Fitting a nanobody to an acidic patch on an acyl carrier protein

A surface that mixes carboxylates with exposed hydrocarbon poses two chemical problems at once. Charged groups need partners that repay the loss of surrounding water, while nonpolar groups need a close fit. The target here, an acyl carrier protein from Streptomyces, presented such a surface to a nanobody. Every structure and binding effect described below came from computation, and none was measured.

The target sequence: MTTPATRPIRESLVTWLTERVAAHVRKAPEEIQPTEPMSSYGLDSIGATSLLVQIEERVGRELDANVPWEYPTIDALTDFVMQLETSDSTGAV

The starting nanobody: DVQLVESGGGLVQPGGSLRLSCAASESLSDRYAYAWYRQGPGEQRELVAVIIGGGRPGYADSVKGRFTISRDNAKNMVYLLMSNLRPEDTAVYYCNRVGRGPWGQGTQVTVSS

Predicted complex (target, then binder):
Amino acid sequence: MTTPATRPIRESLVTWLTERVAAHVRKAPEEIQPTEPMSSYGLDSIGATSLLVQIEERVGRELDANVPWEYPTIDALTDFVMQLETSDSTGAV
Amino acid sequence: DVQLVESGGGLVQPGGSLRLSCAASESLSDRYAYAWYRQGPGEQRELVAVIIGGGRPGYADSVKGRFTISRDNAKNMVYLLMSNLRPEDTAVYYCNRVGRGPWGQGTQVTVSS
Repeated sequence: MTTPATRPIRESLVTWLTERVAAHVRKAPEEIQPTEPMSSYGLDSIGATSLLVQIEERVGRELDANVPWEYPTIDALTDFVMQLETSDSTGAV
Repeated sequence: DVQLVESGGGLVQPGGSLRLSCAASESLSDRYAYAWYRQGPGEQRELVAVIIGGGRPGYADSVKGRFTISRDNAKNMVYLLMSNLRPEDTAVYYCNRVGRGPWGQGTQVTVSS
């Protein structure tokens, strides 16, 4: 359960991921529900792999290649990325 | 870091088949994705097939049903079996660990009558 202080950060990350997924599946971000499997919008293994690279660039570290399948919704993936970014909040580059 | 060397390209007729090979200098890892990319003349490099973790494959729409990616951990090899080749498949094909450089020299595939 997120606290009120982390809600704007979480919402920003949901928006960021939604925009990336929307681009990969050629839909408007408004068509993408964070609770639905990304594959239901046509995100395939190629798109999921490309998304992973974008996340790696954002968080500055290499990630396990299986992450998009372990966290198959934008909500789940958001929570995963928040854990990474919260761990880096002390200014680690 | 792992080096990946491509081979198996050549000239083939439309409708023909080729198998590309990618030899890794070290053991393949289930934590990484390995992929085949291609770059046609004047085009950007595109990802055409990926094999993720313990062997989950994926394909670009342009090659689905015609290309098959596989890996052989015992031989440290990744393969791309290409069937029903079309002139638009003409490109230099590259193998790499996803998200990593440097790129190898690639292997040329030319589909022409």

Residues are numbered sequentially along each chain, without an antibody numbering scheme. On the target, helices supplied Ser45, Ile46, Thr49 and Trp69, while loops supplied Ala65, Asn66 and the acidic Asp44, Glu62 and Asp64. The starting nanobody met those acids with lysine and arginines, and laid Leu47, Val50, Ile52 and Val98 against the less polar parts. A script made each candidate by swapping residues in the parent sequence, meaning the best design up to that point, and the two were then compared.

The first candidate, G53L in the binder's CDR2 loop, underperformed badly in silico. Gly53 had only grazed the target's Asn66, and with leucine there the complex could not be modelled with confidence. The loop may have had no room for a branched side chain.

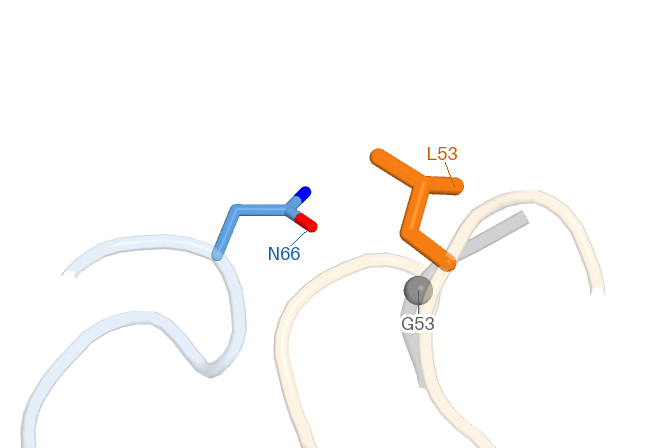
G53L near the target's Asn66, with the old side chain in gray, the new one in orange and target residues in blue. These views use one predicted model apiece and draw its polar contacts as dashes; the discussion ignores those that don't recur across predictions.

G53S was also strongly disfavored by the calculation, and again no reliable pose emerged. Since even a small, polar side chain failed beside the target's Asn66, the loop probably depended on the tight spacing or unusual backbone angles that glycine allows.

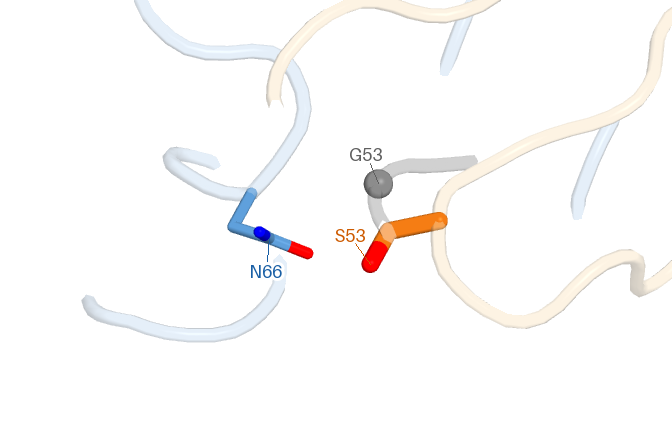
G53S shown with the target's Asn66.

Y59V, further along CDR2, was predicted to be beneficial. Tyrosine and valine alike only brushed the target's Asp44 and Ile46, but the binder's Val50 gained packing against the target's Thr49, and the backbone of its Pro57 formed a hydrogen bond to the target's Ser45. Removing the bulky ring may have let the neighboring residues settle. This candidate became the parent sequence.

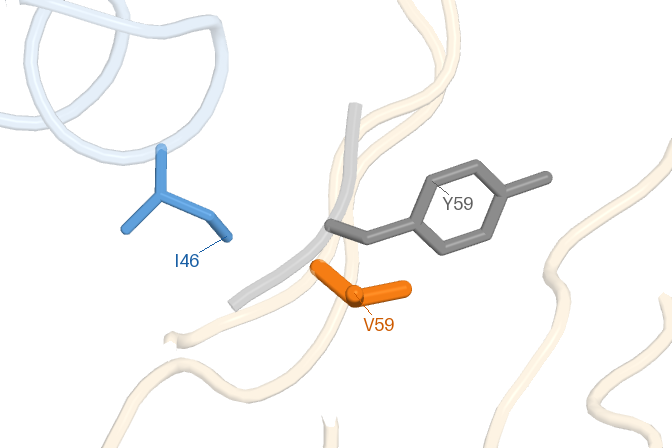
Y59V beside the target's Ile46.

With R31I in CDR1, predicted affinity was much lower. Isoleucine preserved both the packing on the target's Asp64 and the backbone hydrogen bond to its Ala65, but could not replace the arginine's salt bridge to Asp64. The positive charge therefore seemed to be what mattered, as hydrocarbon offers a carboxylate little in exchange for water.

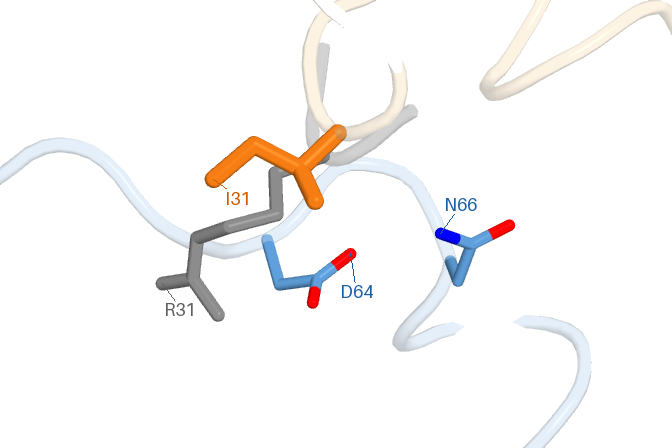
R31I with the target's Asp64 and Asn66.

A candidate combining I52H and V59K in CDR2 was predicted to be highly deleterious. Ile52 had rested against the target's Ser45, Ala65, Asn66 and Trp69, while Val59 sat at the fringe. A polar ring may have suited Ile52's partly nonpolar niche poorly, but without a trustworthy pose or separate tests, neither swap could be blamed alone.

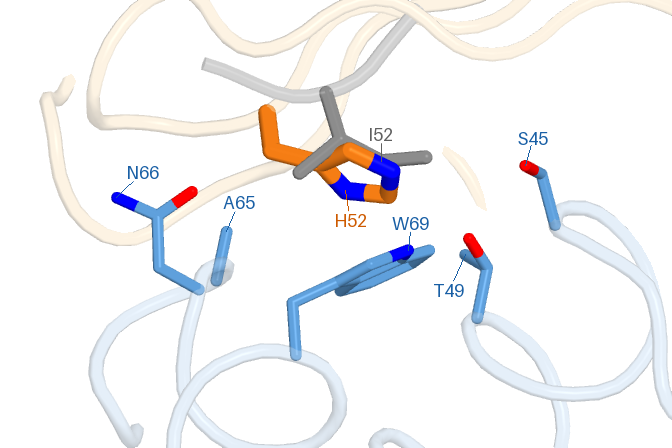
I52H among the target's Ser45, Thr49, Ala65, Asn66 and Trp69.

Y32W in CDR1, together with R56H in CDR2, outperformed the parent sequence in silico. Tyr32 had made only glancing contact with the target's Glu62 and Ala65, whereas the broader tryptophan packed on Glu62. His56 kept the arginine's packing on the target's Trp69, added a hydrogen bond to it, and bonded through its backbone to the target's Ser45. A compact ring able to both pack and hydrogen-bond is a plausible partner for tryptophan, though the credit could not be divided between the swaps. The binder's Ile52 lost its packing on Ser45. Both swaps joined Val59 in the new parent sequence.

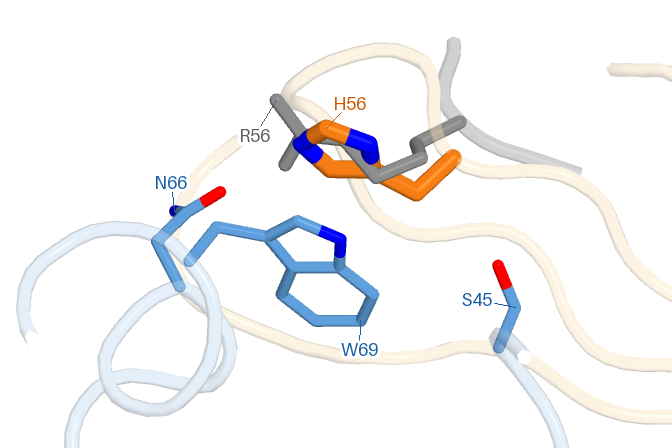
R56H with the target's Ser45, Asn66 and Trp69.

The calculation heavily disfavored I52W. Isoleucine had packed on the target's Ala65 and Trp69, and tryptophan extended this to Ala48, Thr49 and Pro68, with a hydrogen bond to Thr49. Elsewhere, however, the binder's Val50 lost its packing on Thr49, and its Lys64 lost a salt bridge to the target's Asp44. The large ring apparently made its own contacts at the expense of the surrounding fit.

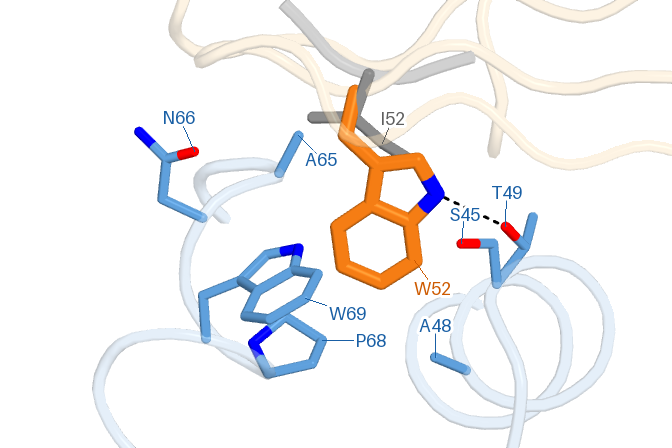
I52W amid the target's Ser45, Ala48, Thr49, Ala65, Asn66, Pro68 and Trp69.

Pairing A33V in CDR1 with G58L in CDR2 lowered predicted affinity sharply. Ala33 had lain lightly against the target's Thr49 and Ala65, and Gly58 against its Ser45 and Ile46. Enlarging both left no dependable model of the complex, perhaps because one or both of those gaps were too narrow to fill.

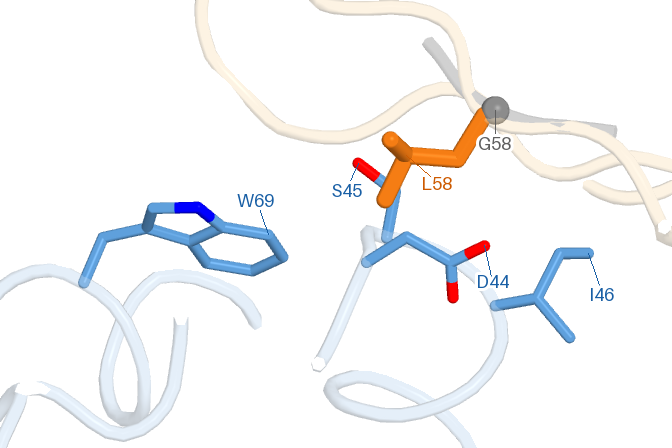
G58L laid onto the earlier design's pose, near the target's Asp44, Ser45, Ile46 and Trp69.

The CDR2 pair V50T and V59T underperformed in silico. Threonine resembles valine in shape, with a hydroxyl in place of one methyl. Thr50 still packed on the target's Ile46 and Thr49 but no longer on Ser45, and Thr59 brushed only Ile46. Added polarity near the target's isoleucine may have carried a cost, although the two swaps were not separated.

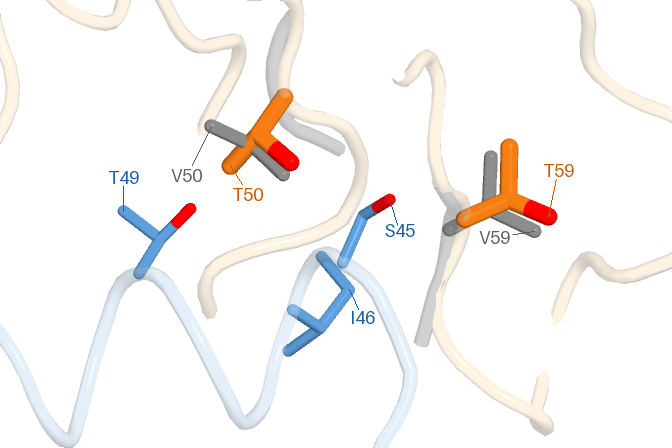
V50T and V59T with the target's Ser45, Ile46 and Thr49.

A33L was predicted to be deleterious. Leucine turned the alanine's faint contact with the target's Thr49 and Ala65 into real packing, and the binder's Arg100 gained a salt bridge to the target's Glu56. Yet the adjacent Trp32 of the binder stopped packing on the target's Glu62, suggesting that the extra bulk disturbed a more useful arrangement.

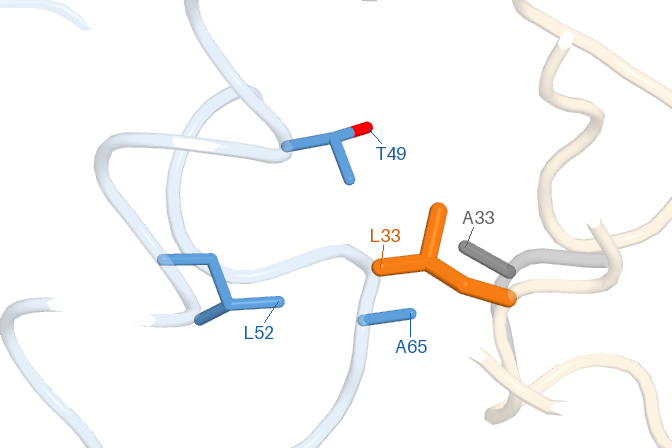
A33L next to the target's Thr49, Leu52 and Ala65.

Predicted affinity fell steeply for G58Y combined with R97L in CDR3, and the resulting pose was too uncertain to interpret. One swap put a ring where glycine had skimmed the target's Ser45 and Ile46. The other removed the charge that had formed a salt bridge with the target's Glu62. Either could have been enough.

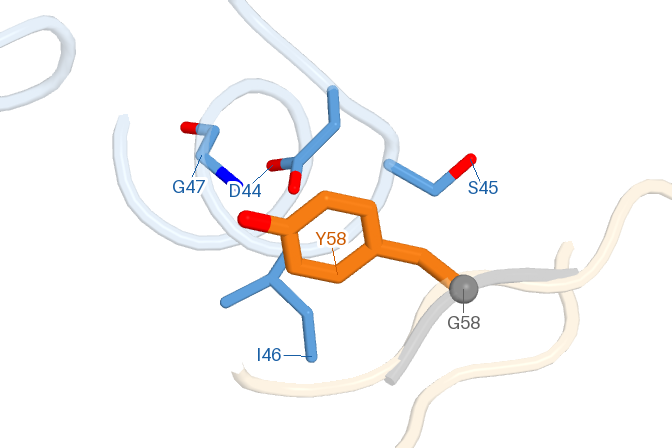
G58Y placed on the earlier design's pose, with the target's Asp44, Ser45, Ile46 and Gly47.

V59Y, which restored the starting residue, was disfavored by the calculation. Both side chains had only marginal contact with the target's Asp44 and Ile46. The binder's Asp61 no longer sat close to the like-charged Asp44, which should have helped, so the contacts did not explain the result. It did agree with the earlier preference for valine here.

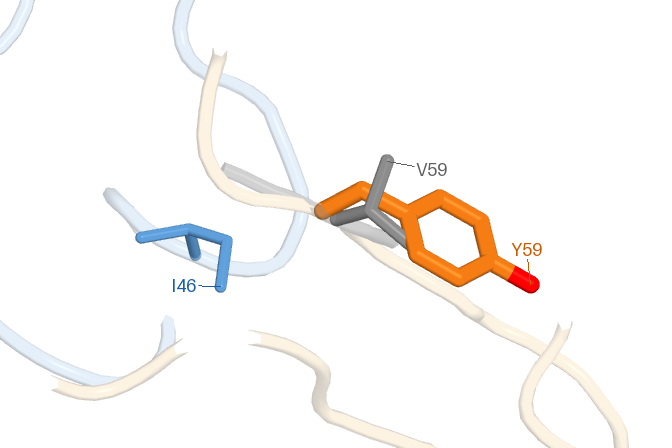
V59Y beside the target's Ile46.

V50N fell far behind the parent sequence in silico. Valine had packed on the target's Ser45, Ile46 and Thr49, while asparagine packed only on Ile46 and hydrogen-bonded to the other two. Those bonds probably did not repay the cost of taking an amide out of water and giving up nonpolar contact.

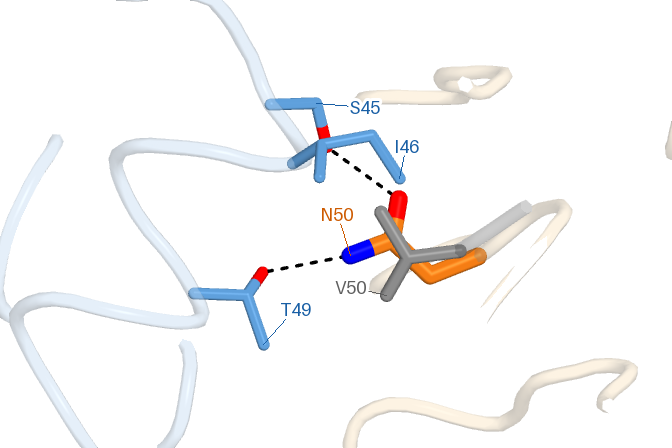
V50N facing the target's Ser45, Ile46 and Thr49.

I52L with G58K was predicted to be severely deleterious, and yielded no credible pose. Leucine moved the branch point of the side chain that had packed on the target's Ala65 and Trp69, while lysine added length and charge near its Ser45 and Ile46. Every candidate that replaced Gly58 had now fared badly, which hinted at crowding, but each had carried a second swap.

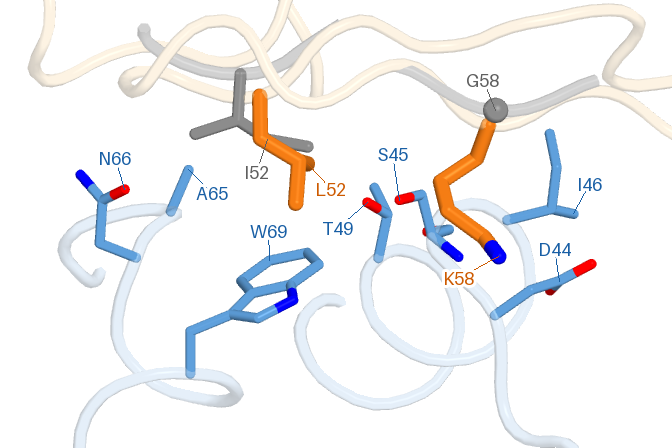
I52L and G58K overlaid on the earlier design's pose, with the target's Asp44, Ser45, Ile46, Thr49, Ala65, Asn66 and Trp69.

For V50H, predicted affinity was far lower. Histidine retained all of the valine's packing partners and hydrogen-bonded to the target's Ser45 and Thr49, and the binder's Arg100 gained a salt bridge to the target's Glu56. However, the binder's His56 lost its backbone bond to Ser45, and its Lys64 lost the bridge to the target's Asp44. Taken with threonine and asparagine, this suggested that position 50 suited a compact nonpolar residue, despite the hydroxyls nearby.

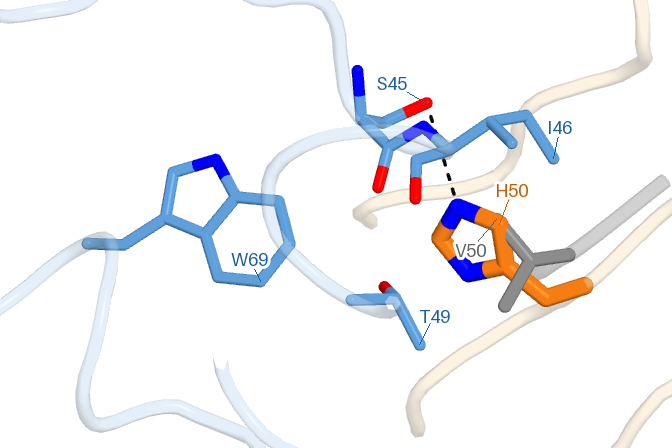
V50H with the target's Ser45, Ile46, Thr49 and Trp69.

G58F, accompanied by V98E in CDR3, was strongly disfavored by the calculation and could not be placed reliably on the target. Phenylalanine brought bulk to the glycine's spot beside the target's Ser45 and Ile46. Glutamate replaced a valine that had packed on the target's Thr49, bringing negative charge toward an already acidic surface. Both were plausible liabilities, and their effects could not be told apart.

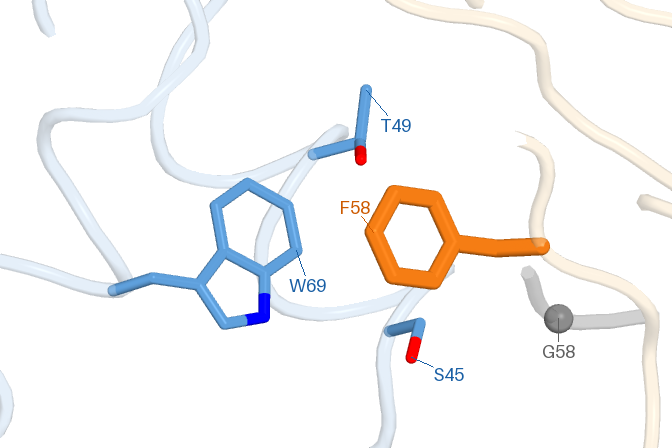
G58F near the target's Ser45, Thr49 and Trp69.

The best design overall carried Y32W, R56H and Y59V. It far outperformed the starting nanobody in silico, although its modelled interface was only moderately confident.

The final sequence: DVQLVESGGGLVQPGGSLRLSCAASESLSDRWAYAWYRQGPGEQRELVAVIIGGGHPGVADSVKGRFTISRDNAKNMVYLLMSNLRPEDTAVYYCNRVGRGPWGQGTQVTVSS

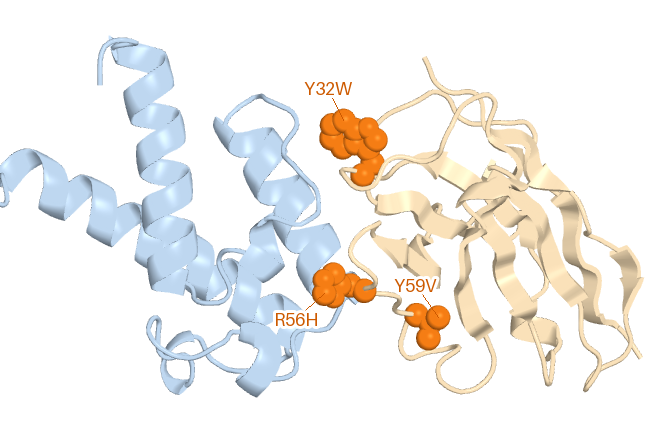
The whole final complex, with the target in pale blue, the binder in pale orange and side chains that differ from the start as orange spheres.

Against this target, the predictions favored positive charges facing the acids. The binder's Arg31 paired with the target's Asp64, Arg97 and Arg100 with Glu62, and Lys64 with Asp44, though only Arg31 was tested alone. The nonpolar contacts came from modest aliphatic side chains: the binder's Val50 on the target's Ser45, Ile46 and Thr49, and Ile52 on Ala65 and Trp69, supported by Leu47 on Ile46 and Val98 on Thr49. Trp32 against the target's Glu62 and His56 against its Trp69 were favored as a pair, and valine was preferred to tyrosine at binder position 59.

The calculations argued against removing the binder's charge at position 31, putting polar groups at 50, or adding bulk at 33 or 52. They favored keeping glycine at 53 and, less certainly, at 58. Extra contacts were a poor guide when they displaced existing ones, and the predictions favored a snug nonpolar center with its surrounding salt bridges intact.